Scientist: The surface this binder covers is built from neighbouring strands and loops of the target. It mixes acidic side chains, one arginine, a loop with an exposed leucine, and a small, fairly flat stretch of glycine and threonine. The target is a DSBH domain-containing protein from Streptomyces, and the binder is a nanobody.
Target sequence: MNAMNTNTTPVNLATALASFDEVYSPRIVARMNDYDVRIAHTLGDHVWHVHEDTDEFFLVLDGRFDIALRDADGKETTVELTKGDTFVVPRGTEHKPSSTGGSILMFEPSGTASTGDRHEGEIPDHVDSTTGHALG
Starting binder sequence: QVQLVESGGGLVQAGGSLRLSCAASGSISSFKYLGWYRQAPGKQRELVAAIRNKDITGYADSVKGRFTLSRDNAKNTVYLQMNSLKPEDTAVYYCNVYDDGEYWGQGTQVTVSS

In silico complex, binder last:
Amino acid sequence: MNAMNTNTTPVNLATALASFDEVYSPRIVARMNDYDVRIAHTLGDHVWHVHEDTDEFFLVLDGRFDIALRDADGKETTVELTKGDTFVVPRGTEHKPSSTGGSILMFEPSGTASTGDRHEGEIPDHVDSTTGHALG
Amino acid sequence: QVQLVESGGGLVQAGGSLRLSCAASGSISSFKYLGWYRQAPGKQRELVAAIRNKDITGYADSVKGRFTLSRDNAKNTVYLQMNSLKPEDTAVYYCNVYDDGEYWGQGTQVTVSS
């Protein structure tokens, strides 16, 4: 018996996504172990950022999601994702998401900041620097 | 099936302006996501501008404040107004729409001379 699990009602992701309009403003839809399951709307450029100690899992729920990555030599490549694709950005990898529109699901440790442990430049106005919002 | 035809590209001096058009064969009011990408020689395709639903817009950092995305639902056309053009804006510009699937135009060349 998992005494810390209080998730007793199913969450429909389409309904949850329809309940908010903010872009790059993750909502927590579930917690499992010490991880959040988060969803977000995507549109425009995010910011270059990095999570030094945690991997970040993405699932594209709708639309298009591009992730620019920097390798250890600073060489940039872009991974282009569309509905149904999954991808893991490894810890320590600098990355910048961008989208012409869509929605994503993420798995990451609770308390992970949406703009990373560090980021490059000013946070764009349309990017919410947060550790996740409650749904509702 | 959706067909997209871009137009309005060309050669322009730095500091100049161009307006790109993307005419759709179907009603654009029904499309969930509309936008523009660009691809310069030897580079990967990158976001330029996008609009979600009918009024929520997003821009690439490199074009913010200079480019404006708009739509005319009656003409089924998406526009990209490009002001204060720089040589680094030189690229093929592609219209992109998403509804039940993703659709791309053939592209229009924009060349900005110094």

Colleague: Number each chain sequentially as shown, not by an antibody scheme. Everything we discuss, poses and binding outcomes alike, comes from a structure prediction model; none of it is measured. In the starting model, binder Lys32 pairs with target Asp62, binder Arg52 with target Asp21, and binder Glu102 with target Arg64. Binder Tyr33 lies on target Gly63, Gly101 and Gly102.

Scientist: The first step changes two CDR2 residues, R52M/I56H. Would this variant outcompete the baseline, here the starting design?

Colleague: No, it plausibly loses, by a plain margin in the predictions. Arg52 has a salt bridge and a hydrogen bond to target Asp21 and also touches His41 and Leu43, while Ile56 rests on Leu43. Methionine has no charge to offer Asp21, which probably hurts. The variant's own contacts can't be modelled reliably, and the two mutations aren't separated. The baseline stays.

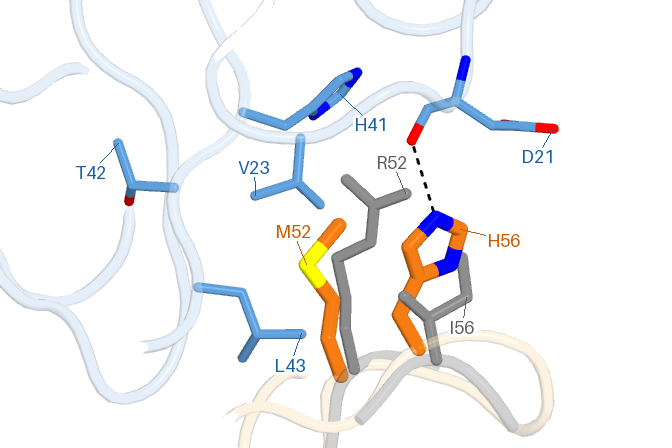
Close-up of R52M/I56H, with the old side chains in gray, the new ones in orange and target residues Asp21, Val23, His41, Thr42 and Leu43 in blue. Throughout, dashed lines are the polar contacts of just the one model drawn; the text counts only contacts that most of the models share.

Scientist: Next is N96G in CDR3. Does it strengthen the binding?

Colleague: No, predicted binding gets much weaker. Asn96 hydrogen-bonds to target Thr100, and glycine has no side chain to do that, which likely explains the drop. No dependable pose exists for the variant, so the baseline is unchanged.

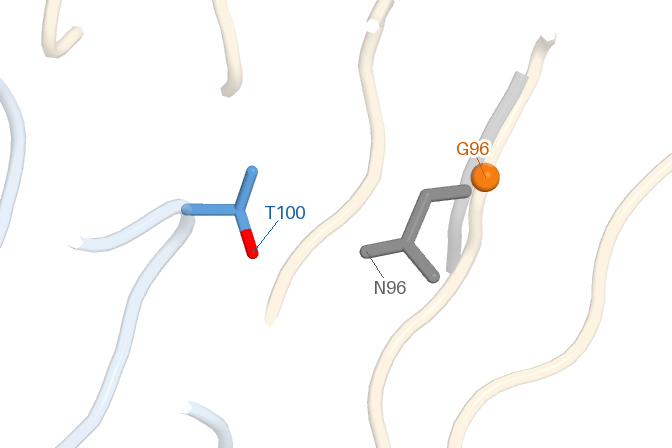
Close-up of N96G, laid onto the earlier design's pose, with target residue Thr100.

Scientist: Then Y33A, in CDR1. What is the binding consequence?

Colleague: Decline, and a large one as predicted. Tyr33 covers target Gly63, Gly101 and Gly102. Alanine is far smaller, so much of that cover is presumably lost, though the model gives no trustworthy picture of what replaces it. We keep the baseline.

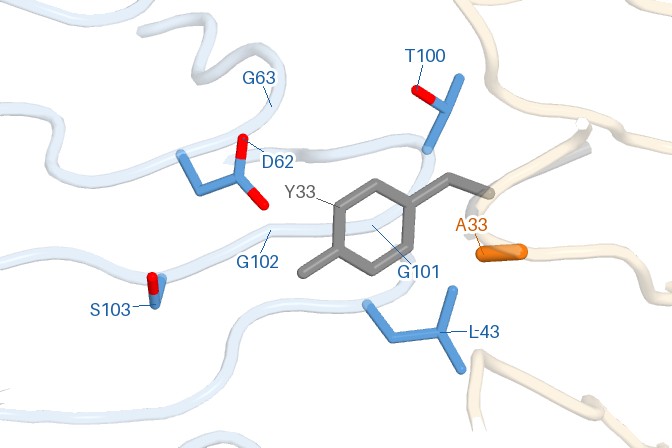
Close-up of Y33A, with target residues Leu43, Asp62, Gly63, Thr100, Gly101, Gly102 and Ser103.

Scientist: The same position again, now Y33N. Does a polar side chain there damage binding?

Colleague: It does; binding is predicted to suffer badly. Asparagine is polar but has no aromatic ring to spread over those three glycines, a likely reason for the loss. Its actual contacts remain unclear, and the baseline stands.

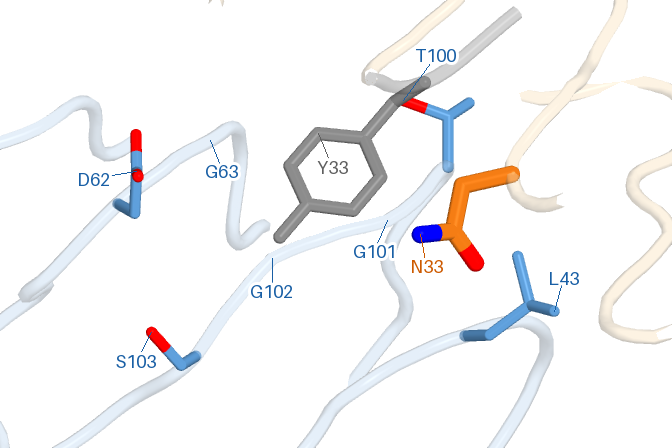
Close-up of Y33N, with target residues Leu43, Asp62, Gly63, Thr100, Gly101, Gly102 and Ser103.

Scientist: Back to CDR2 with R52Y alone. Would it outcompete the baseline?

Colleague: No, it plausibly loses by a wide margin in the predictions. Tyrosine is large enough to make contacts of its own, but it can't supply the positive charge that Arg52 sets against target Asp21. That is the probable cost, although the new pose is too uncertain to confirm it. The baseline holds.

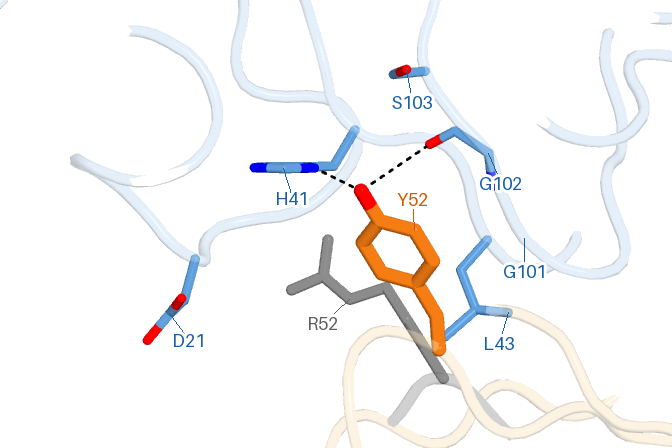
Close-up of R52Y, with target residues Asp21, His41, Leu43, Gly101, Gly102 and Ser103.

Scientist: Now I56K, also in CDR2. Does lysine strengthen the binding?

Colleague: Yes, predicted binding is plainly stronger. Ile56 touches only target Leu43; Lys56 touches both Val23 and Leu43. Its longer side chain may account for the wider reach. Arg52 gives up its contact with His41 in this model, evidently a tolerable loss. I56K is carried forward as the new baseline.

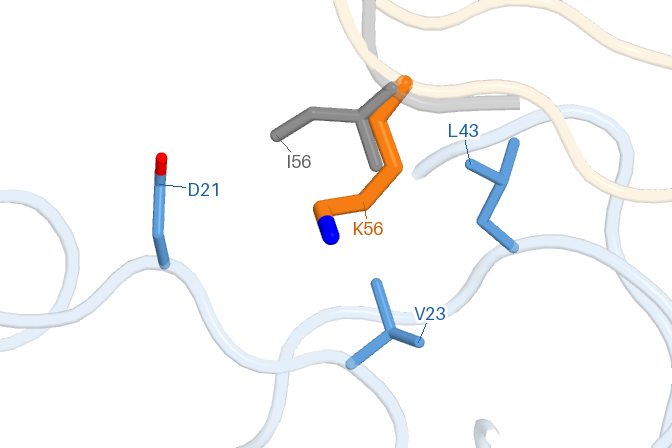
Close-up of I56K, with target residues Asp21, Val23 and Leu43.

Scientist: On that baseline, Y33V in CDR1. A verdict on the consequence?

Colleague: Decline, again predicted to be large. Valine is greasy but compact and not aromatic, so it probably can't cover target Gly63, Gly101 and Gly102 as Tyr33 does. The variant has no reliable pose. The I56K design remains the baseline.

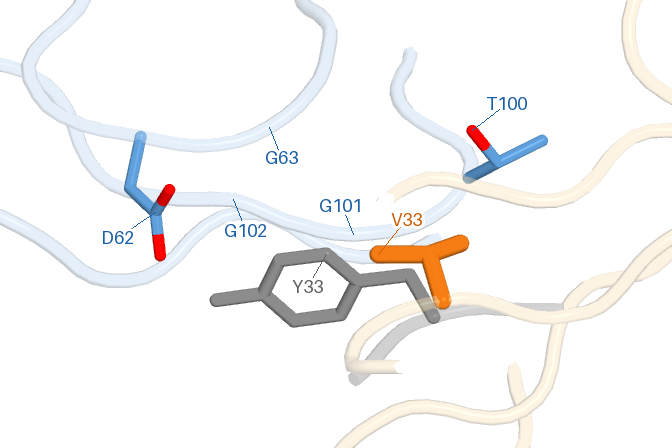
Close-up of Y33V, laid onto the earlier design's pose, with target residues Asp62, Gly63, Thr100, Gly101 and Gly102.

Scientist: The next step pairs L34R in CDR1 with D55S in CDR2. Does the pair damage binding?

Colleague: It does; the model expects a large loss. The contacts don't explain it well. Leu34 only grazes target Thr100, and Asp55 sits near target Asp21, where two negative charges should repel, so removing one might even have helped. A bulky, charged arginine at 34 is a possible culprit, but the pair can't be split. The baseline stays.

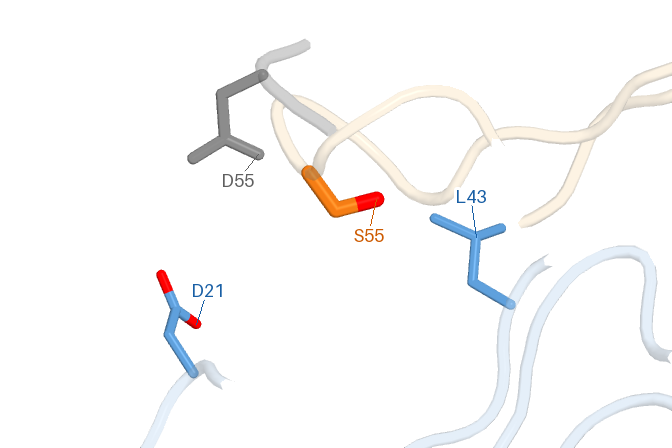
Close-up of D55S, laid onto the earlier design's pose, with target residues Asp21 and Leu43.

Scientist: Another pair, K32I/R52L. Would it outcompete the baseline?

Colleague: No, it plausibly loses heavily, going by the predictions. Lys32 forms a salt bridge with target Asp62, and Arg52 forms one with target Asp21. Both replacements are uncharged, so two attractions are likely gone together. How much each contributes is unknown, and the new contacts can't be read. No change to the baseline.

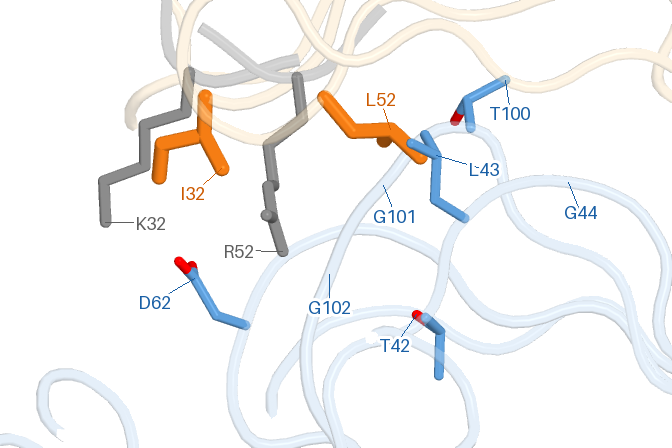
Close-up of K32I/R52L, laid onto the earlier design's pose, with target residues Thr42, Leu43, Gly44, Asp62, Thr100, Gly101 and Gly102.

Scientist: Then Y98D in CDR3. Does it strengthen the binding?

Colleague: No, predicted binding is plainly weaker. Tyr98 hydrogen-bonds to target Asp62 and to the backbone of Gly63, and lies against both. Asp98 has only marginal contact with Gly63 and Arg64, and its negative charge is probably unwelcome near Asp62. Tyr33 gains contact with Asp62, but Asn96 loses its hydrogen bond to Thr100. The baseline is kept.

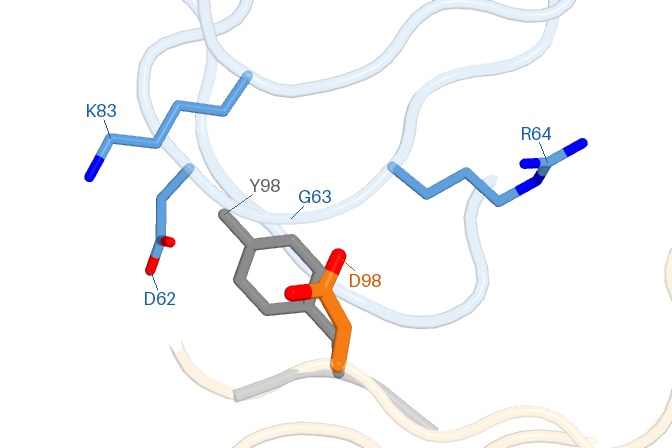
Close-up of Y98D, with target residues Asp62, Gly63, Arg64 and Lys83.

Scientist: Y33F is a much smaller change, removing just the hydroxyl. In one word?

Colleague: Decline, and a large one by prediction. Phenylalanine keeps the ring, so the ring alone seems not to be enough, and the hydroxyl probably matters. The baseline contacts don't show why: they list packing on the glycines but no hydrogen bond from Tyr33. The variant's pose is unreliable too. The baseline stands.

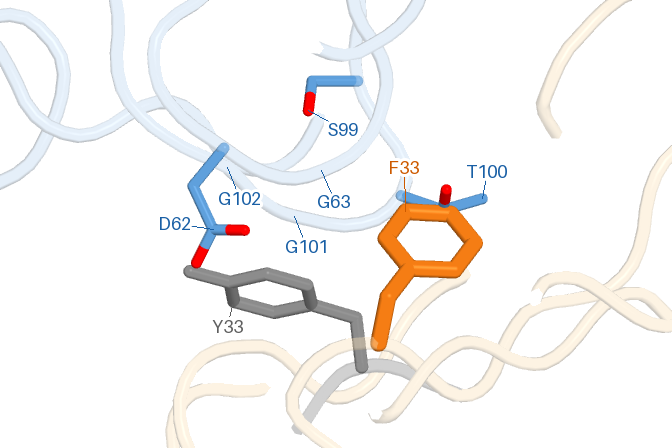
Close-up of Y33F, laid onto the earlier design's pose, with target residues Asp62, Gly63, Ser99, Thr100, Gly101 and Gly102.

Scientist: Next come L34A in CDR1 and E102D in CDR3, together. Do they damage binding?

Colleague: They don't; predicted binding plainly improves. Asp102 keeps the salt bridge to target Arg64 that Glu102 had, and adds contact with Thr82. Ala34 still just grazes Thr100. Elsewhere, Ala50 gains Leu43 and Asn96 packs against Thr100, while Tyr37 loses its contacts with Arg64. Keeping the negative charge opposite Arg64 presumably helps, but credit can't be divided between the mutations. Both are carried into the new baseline.

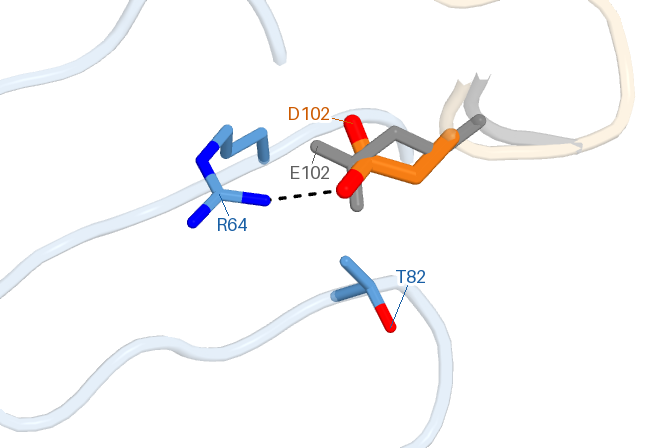
Close-up of E102D, with target residues Arg64 and Thr82.

Scientist: On that baseline, G58A in CDR2. Would it outcompete it?

Colleague: Yes, plausibly it would, by a plain margin in the predictions. Gly58 is only marginally in contact with target Leu43 and Gly44, whereas Ala58 packs against Leu43. One small nonpolar group beside a leucine is a sensible match. G58A joins the baseline.

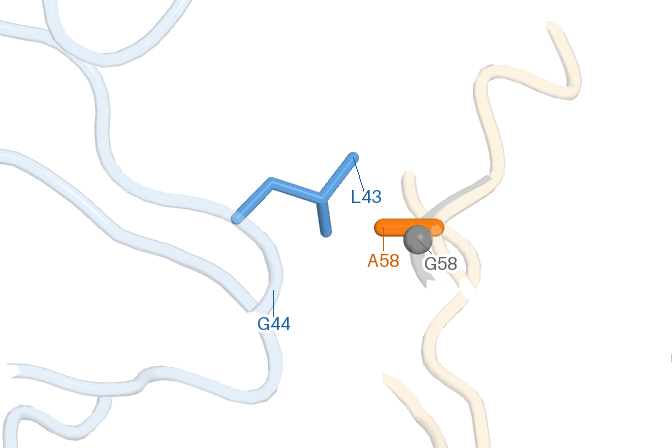
Close-up of G58A, with target residues Leu43 and Gly44.

Scientist: Does going larger, with A50F/A58M, strengthen the binding further?

Colleague: No, binding is predicted to get much weaker. Ala50 touches target Leu43 and Thr100, and Ala58 touches Leu43. Both replacements are much bulkier, and there may not be room for them. The model gives no dependable pose to check that, nor does it say which mutation does the harm. The baseline stays.

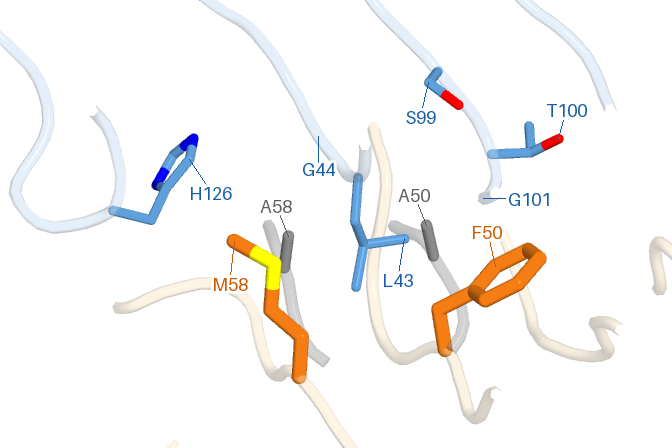
Close-up of A50F/A58M, with target residues Leu43, Gly44, Ser99, Thr100, Gly101 and His126.

Scientist: And Y33A/N96T, across CDR1 and CDR3? One word.

Colleague: Decline, a plain one as predicted. In this baseline Tyr33 hydrogen-bonds to target Asp62 and packs on Asp62, Gly63, Gly101 and Gly102; Ala33 keeps only Gly101. Thr96 scarcely meets Thr100, where Asn96 has a hydrogen bond. Arg52 gains His41 and Tyr98 gains a hydrogen bond to Asp62, yet that doesn't compensate. Losing the tyrosine is probably part of the cost; the share due to N96T is unknown. The baseline is unchanged.

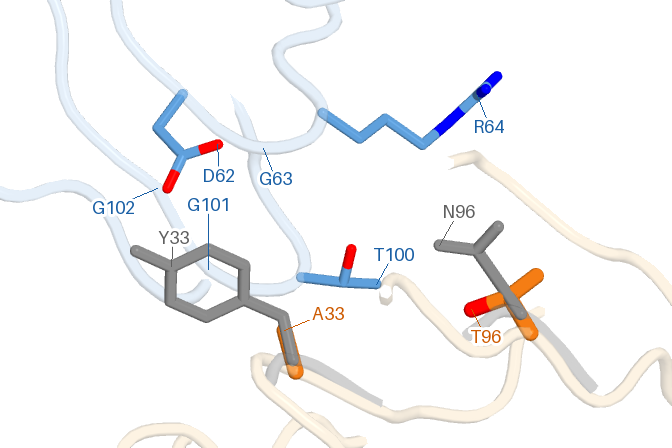
Close-up of Y33A/N96T, with target residues Asp62, Gly63, Arg64, Thr100, Gly101 and Gly102.

Scientist: So which design is the overall best?

Colleague: The one carrying L34A, I56K, G58A and E102D, predicted to bind far better than the start. Whether it really binds is unknown.
Best binder sequence: QVQLVESGGGLVQAGGSLRLSCAASGSISSFKYAGWYRQAPGKQRELVAAIRNKDKTAYADSVKGRFTLSRDNAKNTVYLQMNSLKPEDTAVYYCNVYDDGDYWGQGTQVTVSS

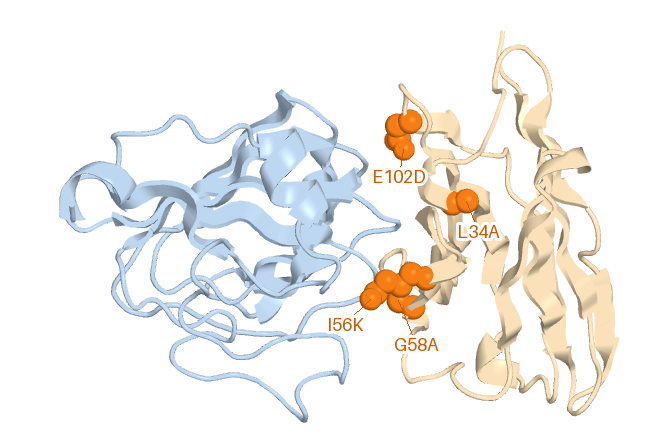
The whole final complex, with the target in pale blue, the binder in pale orange and the side chains that differ from the start as orange spheres.

Scientist: What does this target want from a binder, then?

Colleague: The predictions favor a tyrosine at 33, over the target's glycines and beside Asp62; Ala, Asn, Val and Phe all fare worse there. They favor arginine at 52, facing Asp21, since every uncharged replacement loses, though two of the three were tested in pairs. At 96, asparagine suits Thr100, and glycine is costly. At 98, tyrosine suits Asp62 and Gly63, and an acid does not.

Around the target's Leu43, they favor a long lysine at 56 and a small alanine at 58. Bulk at 50 and 58 together is best avoided. An acid at 102 suits Arg64, with aspartate favored only in company with L34A. Lysine at 32 looks useful against Asp62, but it was replaced only alongside Arg52. Above all, avoid giving up positive charge opposite the target's acids, or the tyrosines over its glycines.